# Tuning a minibinder against a HIT domain-containing protein

The target is a HIT domain-containing protein from Actinomycetes.

Target sequence: MGEPDGLERLWTPWRMAYVQSGDSSAEPVGCPFCVAPDNDVHGLVVARGDLVYAVLNRFPYNPGHLLICPYRHVADYTDIDVAETAELAAFTQTAMRVIRKVSSPHGFNLGINQGGVAGAGIAGHLHQHIVPRWGGDANFMPVIGRTKTLPQLLTDTRDLLSAAWPA

Starting minibinder: GSEKLQEFFLKIEEFLKENYPYYVAKGLDEEDIIVTAYAEFVAQNREEFDELFDSYPDFSPMKLLPEAFEILVKEYKEAENQ

Predicted starting complex, target first:
Amino acid sequence: MGEPDGLERLWTPWRMAYVQSGDSSAEPVGCPFCVAPDNDVHGLVVARGDLVYAVLNRFPYNPGHLLICPYRHVADYTDIDVAETAELAAFTQTAMRVIRKVSSPHGFNLGINQGGVAGAGIAGHLHQHIVPRWGGDANFMPVIGRTKTLPQLLTDTRDLLSAAWPA
Amino acid sequence: GSEKLQEFFLKIEEFLKENYPYYVAKGLDEEDIIVTAYAEFVAQNREEFDELFDSYPDFSPMKLLPEAFEILVKEYKEAENQ
């Protein structure tokens, strides 16, 4: 009756702590969000504003999962200035309109995870998630059913969103 | 609340055990294996993935699941070098 859950034996505390740890509070050197605007290694930047930019999540929840990031290496939402806050909001609105035009989602999840304990992937650099959602079981099916790898489909999505993005 | 996430990590380990040799045979490098395995796992487990994502409105699965794939693929790659 007191037998342990098999899940606990598979994921020991040290492995879980490693998976949950983030080390992005330190230097902007090596920060992927600091680097991406000038060296977009994966080709996923969709649009560049004055103070923020939009980049596709390399590990998307759904096709078109975007991140809106300030250029500045800043971890705390209370530390971004009024101009950055305004452009973040405007870019978010623009991203939603562009995604609707390209893929007609039924809804969106919007949000920022601030801090490693809140689930931030890179805790030292704010990134706002924009996750398009469709009802039911078809979220990846149209993309995967085209017989392309995920990197190829991300490139196609980048092209579609960039082309639809207003100048 | 972490029981669902830990069940998912077990499924990820089983998935990679079954599929890692296939990715190597396709000639994928480490980064492409990580991204491809993530996408195929999510596609094969879509209903459970949506339930997990909805259980964590803070988007934490979007950090933790890719990191699990990164860790495990690196372990498989290290084992190849032995």

All structures and outcomes here are computed, and none is confirmed by experiment.

## Positions along the binder's helices

The first mutant is E13R+E70D, in helices 1 and 4. The starting design, our initial template, cannot be placed reliably on the target, so the partners of its Glu13 and Glu70 are unknown. E13R+E70D is predicted to make a looser binder. The mutant has no reliable placement either, so contacts cannot explain the result, and the template stays.

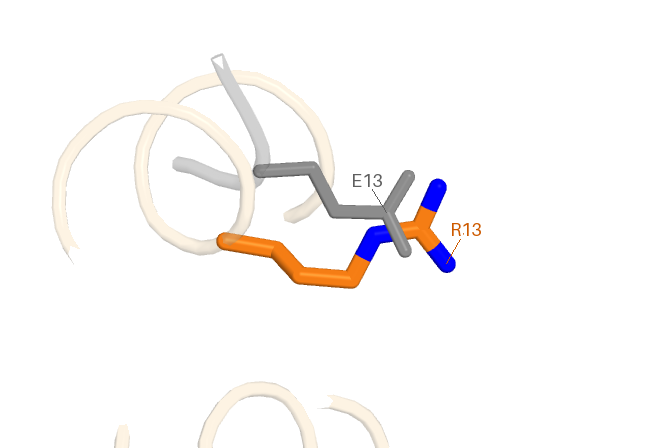
E13R, with the old binder laid onto the new pose, the old side chain gray and the new one orange; target residues, otherwise blue, are too distant to draw. Throughout, dashed lines are the polar contacts of just the one model drawn; the text goes by what most predictions agree on, which may be fewer bonds.

E31T replaces Glu31 in helix 2, whose partners are likewise unknown. The mutant's predicted grip is looser than before. Threonine removes a charge and suits a helix less well, but with the pose still uncertain, neither can be named as the cause. Glu31 stays.

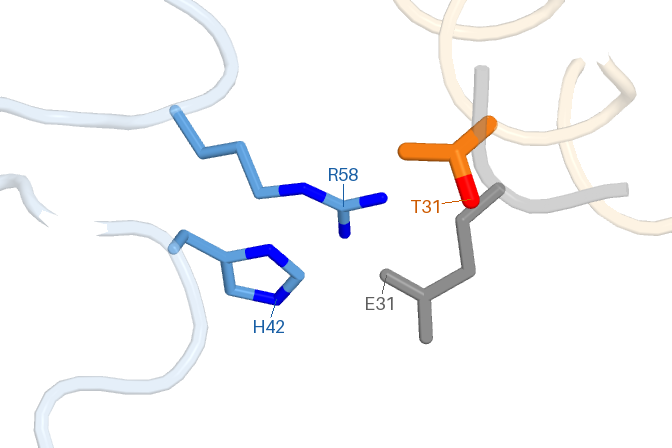
E31T, with target His42 and Arg58.

E3I+Y38F changes Glu3 in helix 1 and Tyr38 in helix 2, neither with assignable contacts. The computed outcome is weaker binding than the template's. The binder loses a charge and a hydroxyl, but there is again no dependable pose to interpret, and both substitutions are dropped.

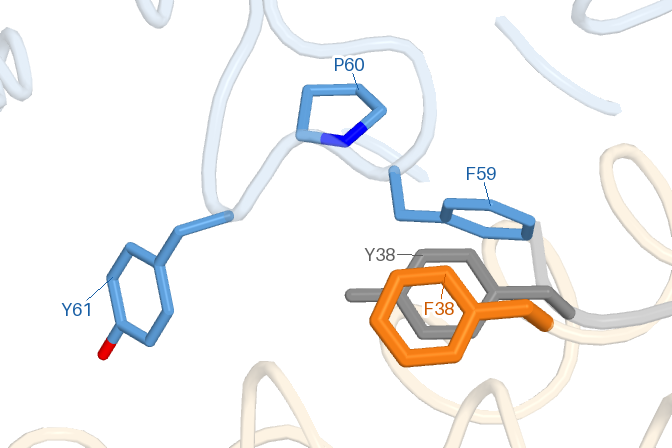
Y38F, with target Phe59, Pro60 and Tyr61.

A39G+K63R alters Ala39 in helix 2 and Lys63 in helix 4, also without known partners. Together they give a binder predicted to be far better than the template. A credible pose now emerges. Gly39 lightly brushes target Ile144 and Leu150, while Arg63 hydrogen-bonds to the backbone of target Gln20 and rests against that residue and Gly121. Losing a methyl may let helix 2 sit closer, and arginine may supply an anchor, but their shares cannot be separated. This mutant becomes the template.

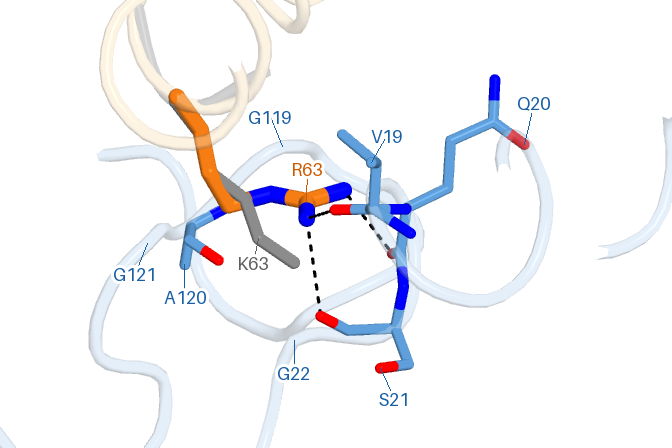
K63R, with target Val19 to Gly22 and Gly119 to Gly121.

## Around target Arg58, Gly121 and Trp11

E31H+R63I replaces Glu31, which forms a salt bridge with target Arg58, and Arg63, which bonds to the target's Gln20 backbone. Introducing the pair is expected to lower binding. His31 only grazes Arg58, and Ile63 lies along target Gly119, Ala120 and Gly121 without the hydrogen bond. Binder Phe53 and Asp54 gain contacts with target Arg133, while binder Thr36 leaves target Thr149. The losses, perhaps especially the Arg58 salt bridge, seem to outweigh the gains. The template stands.

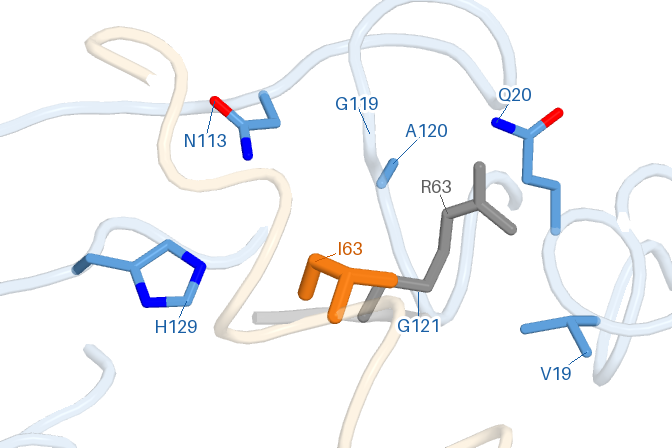
R63I, with target residues including Gln20 and Gly119 to Gly121.

L10Y+L72K changes two binder leucines that both touch target Trp11; Leu72 also meets the target's own Leu10. With these substitutions, the binder appears in the prediction to hold about as tightly. Tyr10 has no steady partner, and Lys72 keeps only target Leu10. The pose shifts, bringing binder Gln6, Phe9 and Ile71 against target Leu7, Leu10 and Trp14, respectively, while packing against target Met16 and Gln20 is lost. These exchanges may cancel, and the pair is not kept.

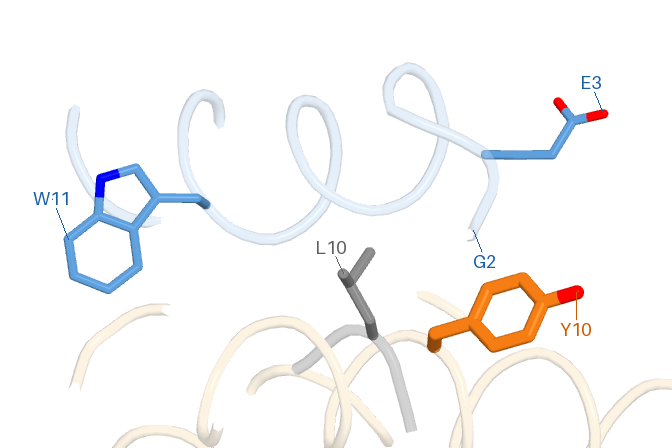
L10Y, with target Gly2, Glu3 and Trp11.

## Helix 2 beside target Phe59 and Leu150

In Y38R+E67S, the outgoing Tyr38 hydrogen-bonds to the backbone of target Phe59 and Pro60 and nestles against target Phe59 and Leu150. Binder Glu67 only skims target Val19. The pair is predicted to make a far looser binder. No reliable pose remains, plausibly because a charged, flexible arginine cannot replace a ring among hydrophobic neighbours, although E67S may contribute. Neither is carried forward.

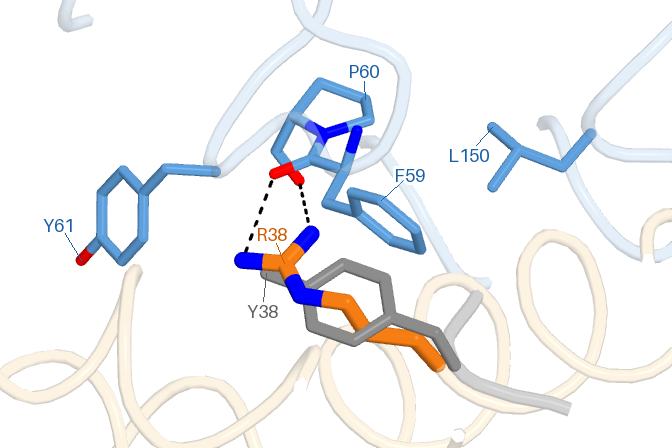
Y38R, with target Phe59, Pro60, Tyr61 and Leu150.

L10K+G39Q replaces binder Leu10, which leans on target Trp11, and Gly39, which brushes target Ile144 and Leu150. This mutant's modelled grip is far looser than before, and its placement becomes uncertain. Glutamine may be too large for the space beside helix 2, though the new charge at position 10 could also matter. The template is unchanged.

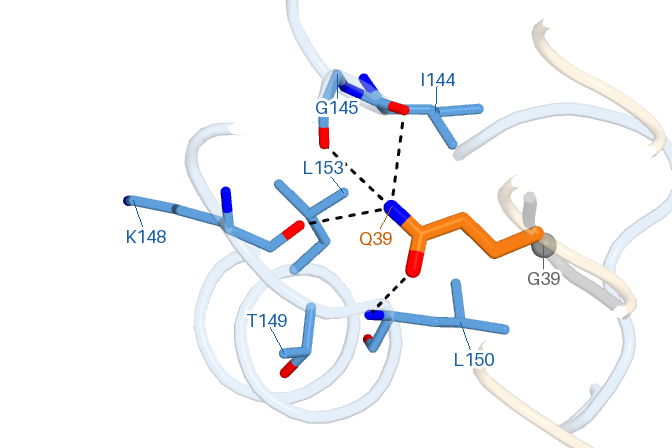
G39Q, with target residues including Ile144, Thr149 and Leu150.

## The contacts of helices 1 and 4

F9L shrinks binder Phe9, which sits against target Trp11 and Met16. Predicted binding comes out on par with the template's. Leu9 keeps Trp11 and trades Met16 for target Leu10, while binder Arg63 stops packing against target Gln20. This single substitution suggests that position 9 can do its job with an aliphatic side chain as well as a ring. With nothing gained, Phe9 stays.

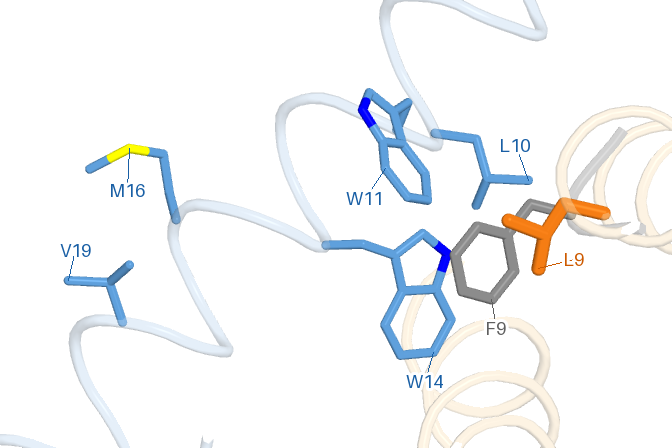
F9L, with target Leu10, Trp11, Trp14, Met16 and Val19.

A43V+I71T changes Ala43 in helix 2, which touches target Ile144, and Ile71 in helix 4, which touches target Tyr18. The result is a binder expected to roughly match the template. Val43 reaches target Met141 as well as Ile144, Thr71 makes only glancing contact with target Arg15 and Tyr18, and binder Leu72 leaves target Trp11. Added packing may offset lost packing, or both sites may simply be tolerant. The pair is set aside.

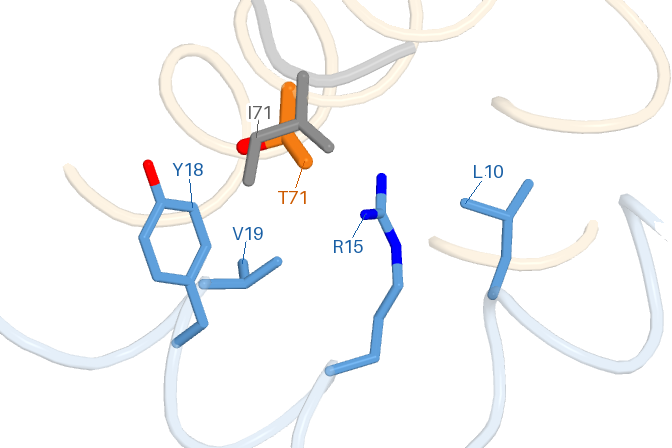
I71T, with target Leu10, Arg15, Tyr18 and Val19.

P66K replaces Pro66 in helix 4, which rests on target Phe59. Introducing it is predicted to raise binding. Lys66 still lies against that ring, presumably through its hydrocarbon stem. The new contacts are elsewhere: target Arg146 gains a hydrogen bond from binder Asn19, packing from Tyr22 and a salt bridge from Glu40. Binder Arg63 and Leu72 lose their packing against target Gln20 and Trp11, respectively. Proline constrains a helix, so replacing it may let the binder settle differently and engage Arg146. This mutant becomes the template.

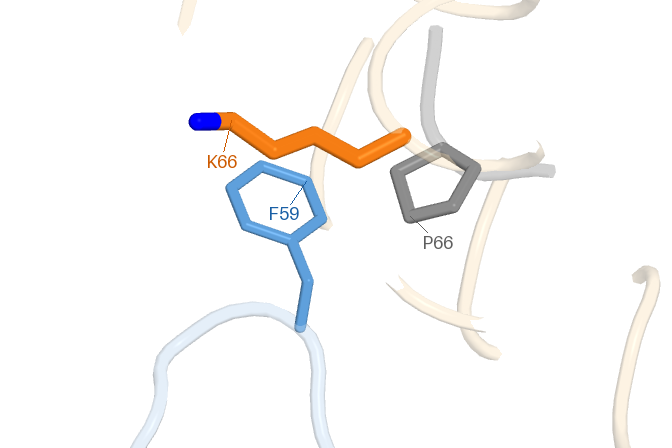
P66K, with target Phe59.

L10N+I71E changes binder Leu10, which has no steady contact in this template, and Ile71, which lies against target Tyr18. With both, the modelled binder appears to hold just as tightly. Asn10 touches and hydrogen-bonds to target Trp11, and Glu71 forms a salt bridge with target Arg15. Polar groups must shed water to pair up, and that cost, along with the lost Tyr18 packing, may cancel the benefit. Neither substitution is kept.

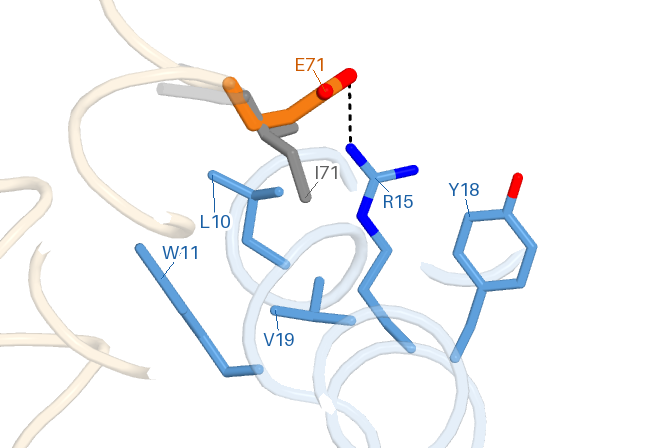
I71E, with target Leu10, Trp11, Arg15, Tyr18 and Val19.

## The face of helix 2 and the approach to helix 4

G39P+A43G alters binder Gly39, in faint contact with target Ile144 and Leu150, and Ala43, which sits on Ile144. The pair is predicted to make a far looser binder, and the pose can no longer be trusted. Proline removes a backbone hydrogen-bond donor and adds bulk, while glycine at 43 removes a packing methyl and adds flexibility. Either could unsettle helix 2, and both are discarded.

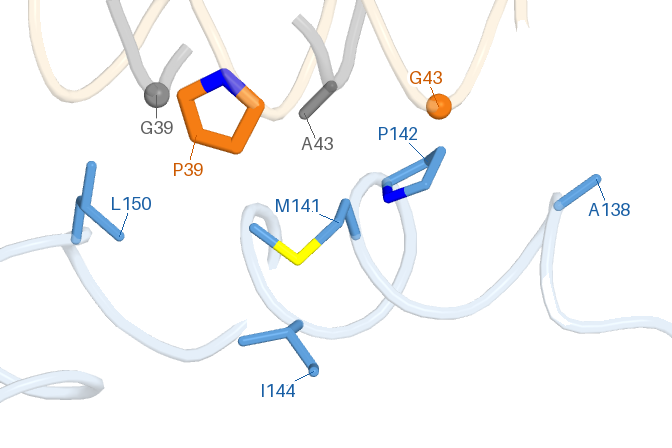
G39P+A43G, with target Ala138, Met141, Pro142, Ile144 and Leu150.

I34Y enlarges binder Ile34, another neighbour of target Phe59. The mutant's computed grip is looser than before. Tyr34 keeps that contact, and binder Glu40, Val42 and Ala43 add packing around target Phe140 and Val143. Binder Arg63, however, loses the hydrogen bond it makes in the template to the backbone of target Gly119. The contacts do not clearly explain the decline; the larger ring may simply fit less well. Ile34 stays.

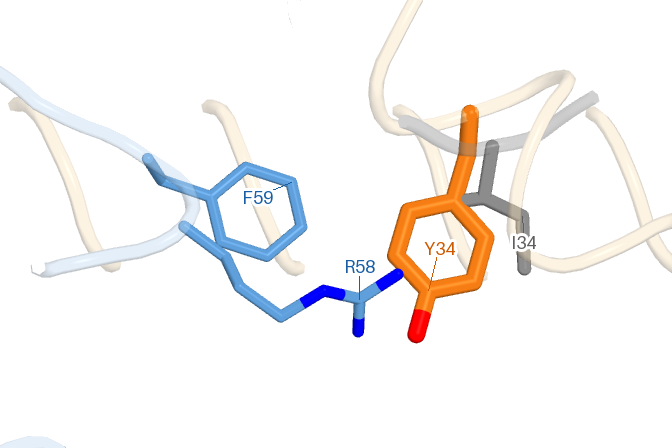
I34Y, with target Arg58 and Phe59.

D58G+R63E changes the binder's loop residue Asp58, whose backbone hydrogen-bonds to target Asn113, and Arg63, which bonds to the target's Gly119 backbone and touches Gly121. The predicted outcome is tighter binding than the template's. Gly58 preserves the Asn113 bond, which needs no side chain, and Glu63 keeps only the Gly121 contact. Binder Glu40 and Ala43 now meet target Val143, and Val42 meets target Phe140, while binder Ile71 leaves target Tyr18.

Similar helix 2 contacts appear with I34Y, so they are unlikely to be the whole explanation. A more flexible loop or the redistributed charge may help, but neither substitution is tested alone. This mutant becomes the template.

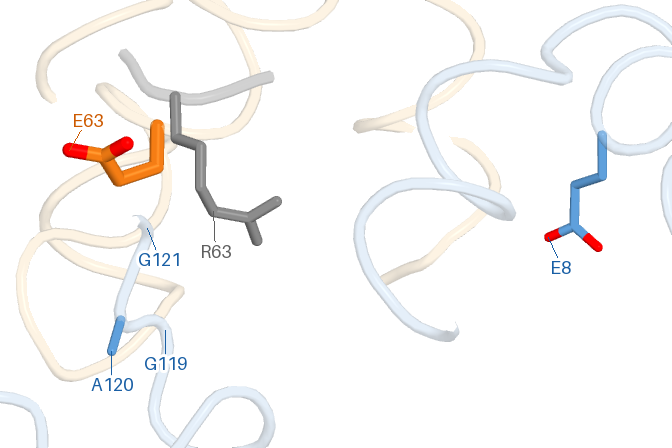
R63E, with target Glu8, Gly119, Ala120 and Gly121.

Y38E+K66N replaces two binder residues that lie against target Phe59. Tyr38 also touches target Leu150 and bonds to the backbone of target Phe59 and Pro60. Introducing the pair is expected to lower binding sharply, and no dependable pose survives. Glutamate probably fails to fill the ring's space and, when charged, cannot donate a hydrogen bond, though the shorter Asn66 may share the blame. The template is retained.

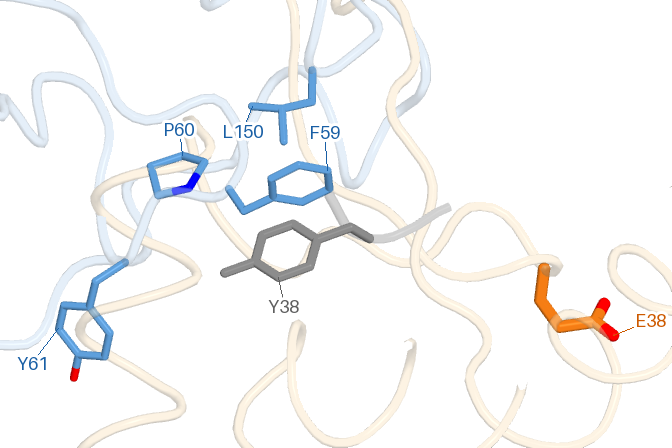
Y38E, with the mutant laid onto the earlier design's pose beside target Phe59, Pro60, Tyr61 and Leu150.

## The whole interface

The best design carries A39G+D58G+K63E+P66K relative to the start. It has a confidently modelled interface and is predicted to bind far better than the starting minibinder.

Final sequence: GSEKLQEFFLKIEEFLKENYPYYVAKGLDEEDIIVTAYGEFVAQNREEFDELFDSYPGFSPMELLKEAFEILVKEYKEAENQ

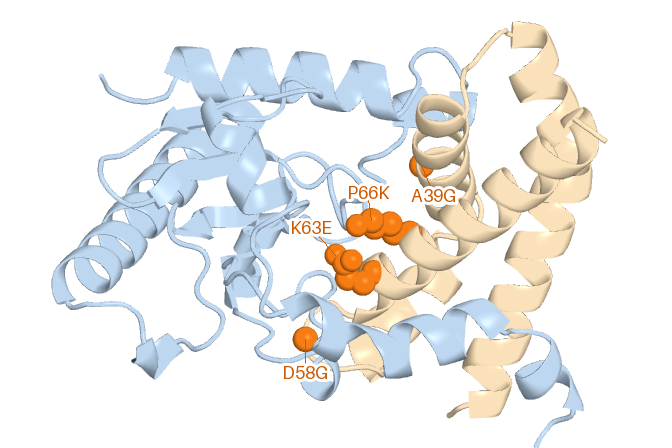
The final complex, with the target pale blue, the binder pale orange and side chains that differ from the start as orange spheres.

The predictions favor a binder that lays helix 2 across the target's hydrophobic Phe59, Phe140, Val143, Ile144 and Leu150. Binder Tyr38 supplies both a ring and hydrogen bonding, flanked by compact aliphatic residues at 34, 35, 42 and 43, with glycine at 39. Acidic Glu31 and Glu40 pair with target Arg58 and Arg146, the latter also held by binder Asn19 and Tyr22.

Around this core, the favored design has lysine rather than proline at 66, and Gly58 together with Glu63. Binder Arg46, Phe49, Asp50, Phe53 and Met62 surround target Tyr61, and the binder's own Phe59 rests on target Asn109, Gly111, His129 and Val131, although no mutant tests these positions. Position 9 accepts either phenylalanine or leucine, and positions 10, 71 and 72 tolerate some changes without a predicted gain.

The predictions argue against a bulky ring at 34 and, mostly from paired substitutions, against replacing Tyr38, removing the acid at 31, or putting a large residue or proline at 39.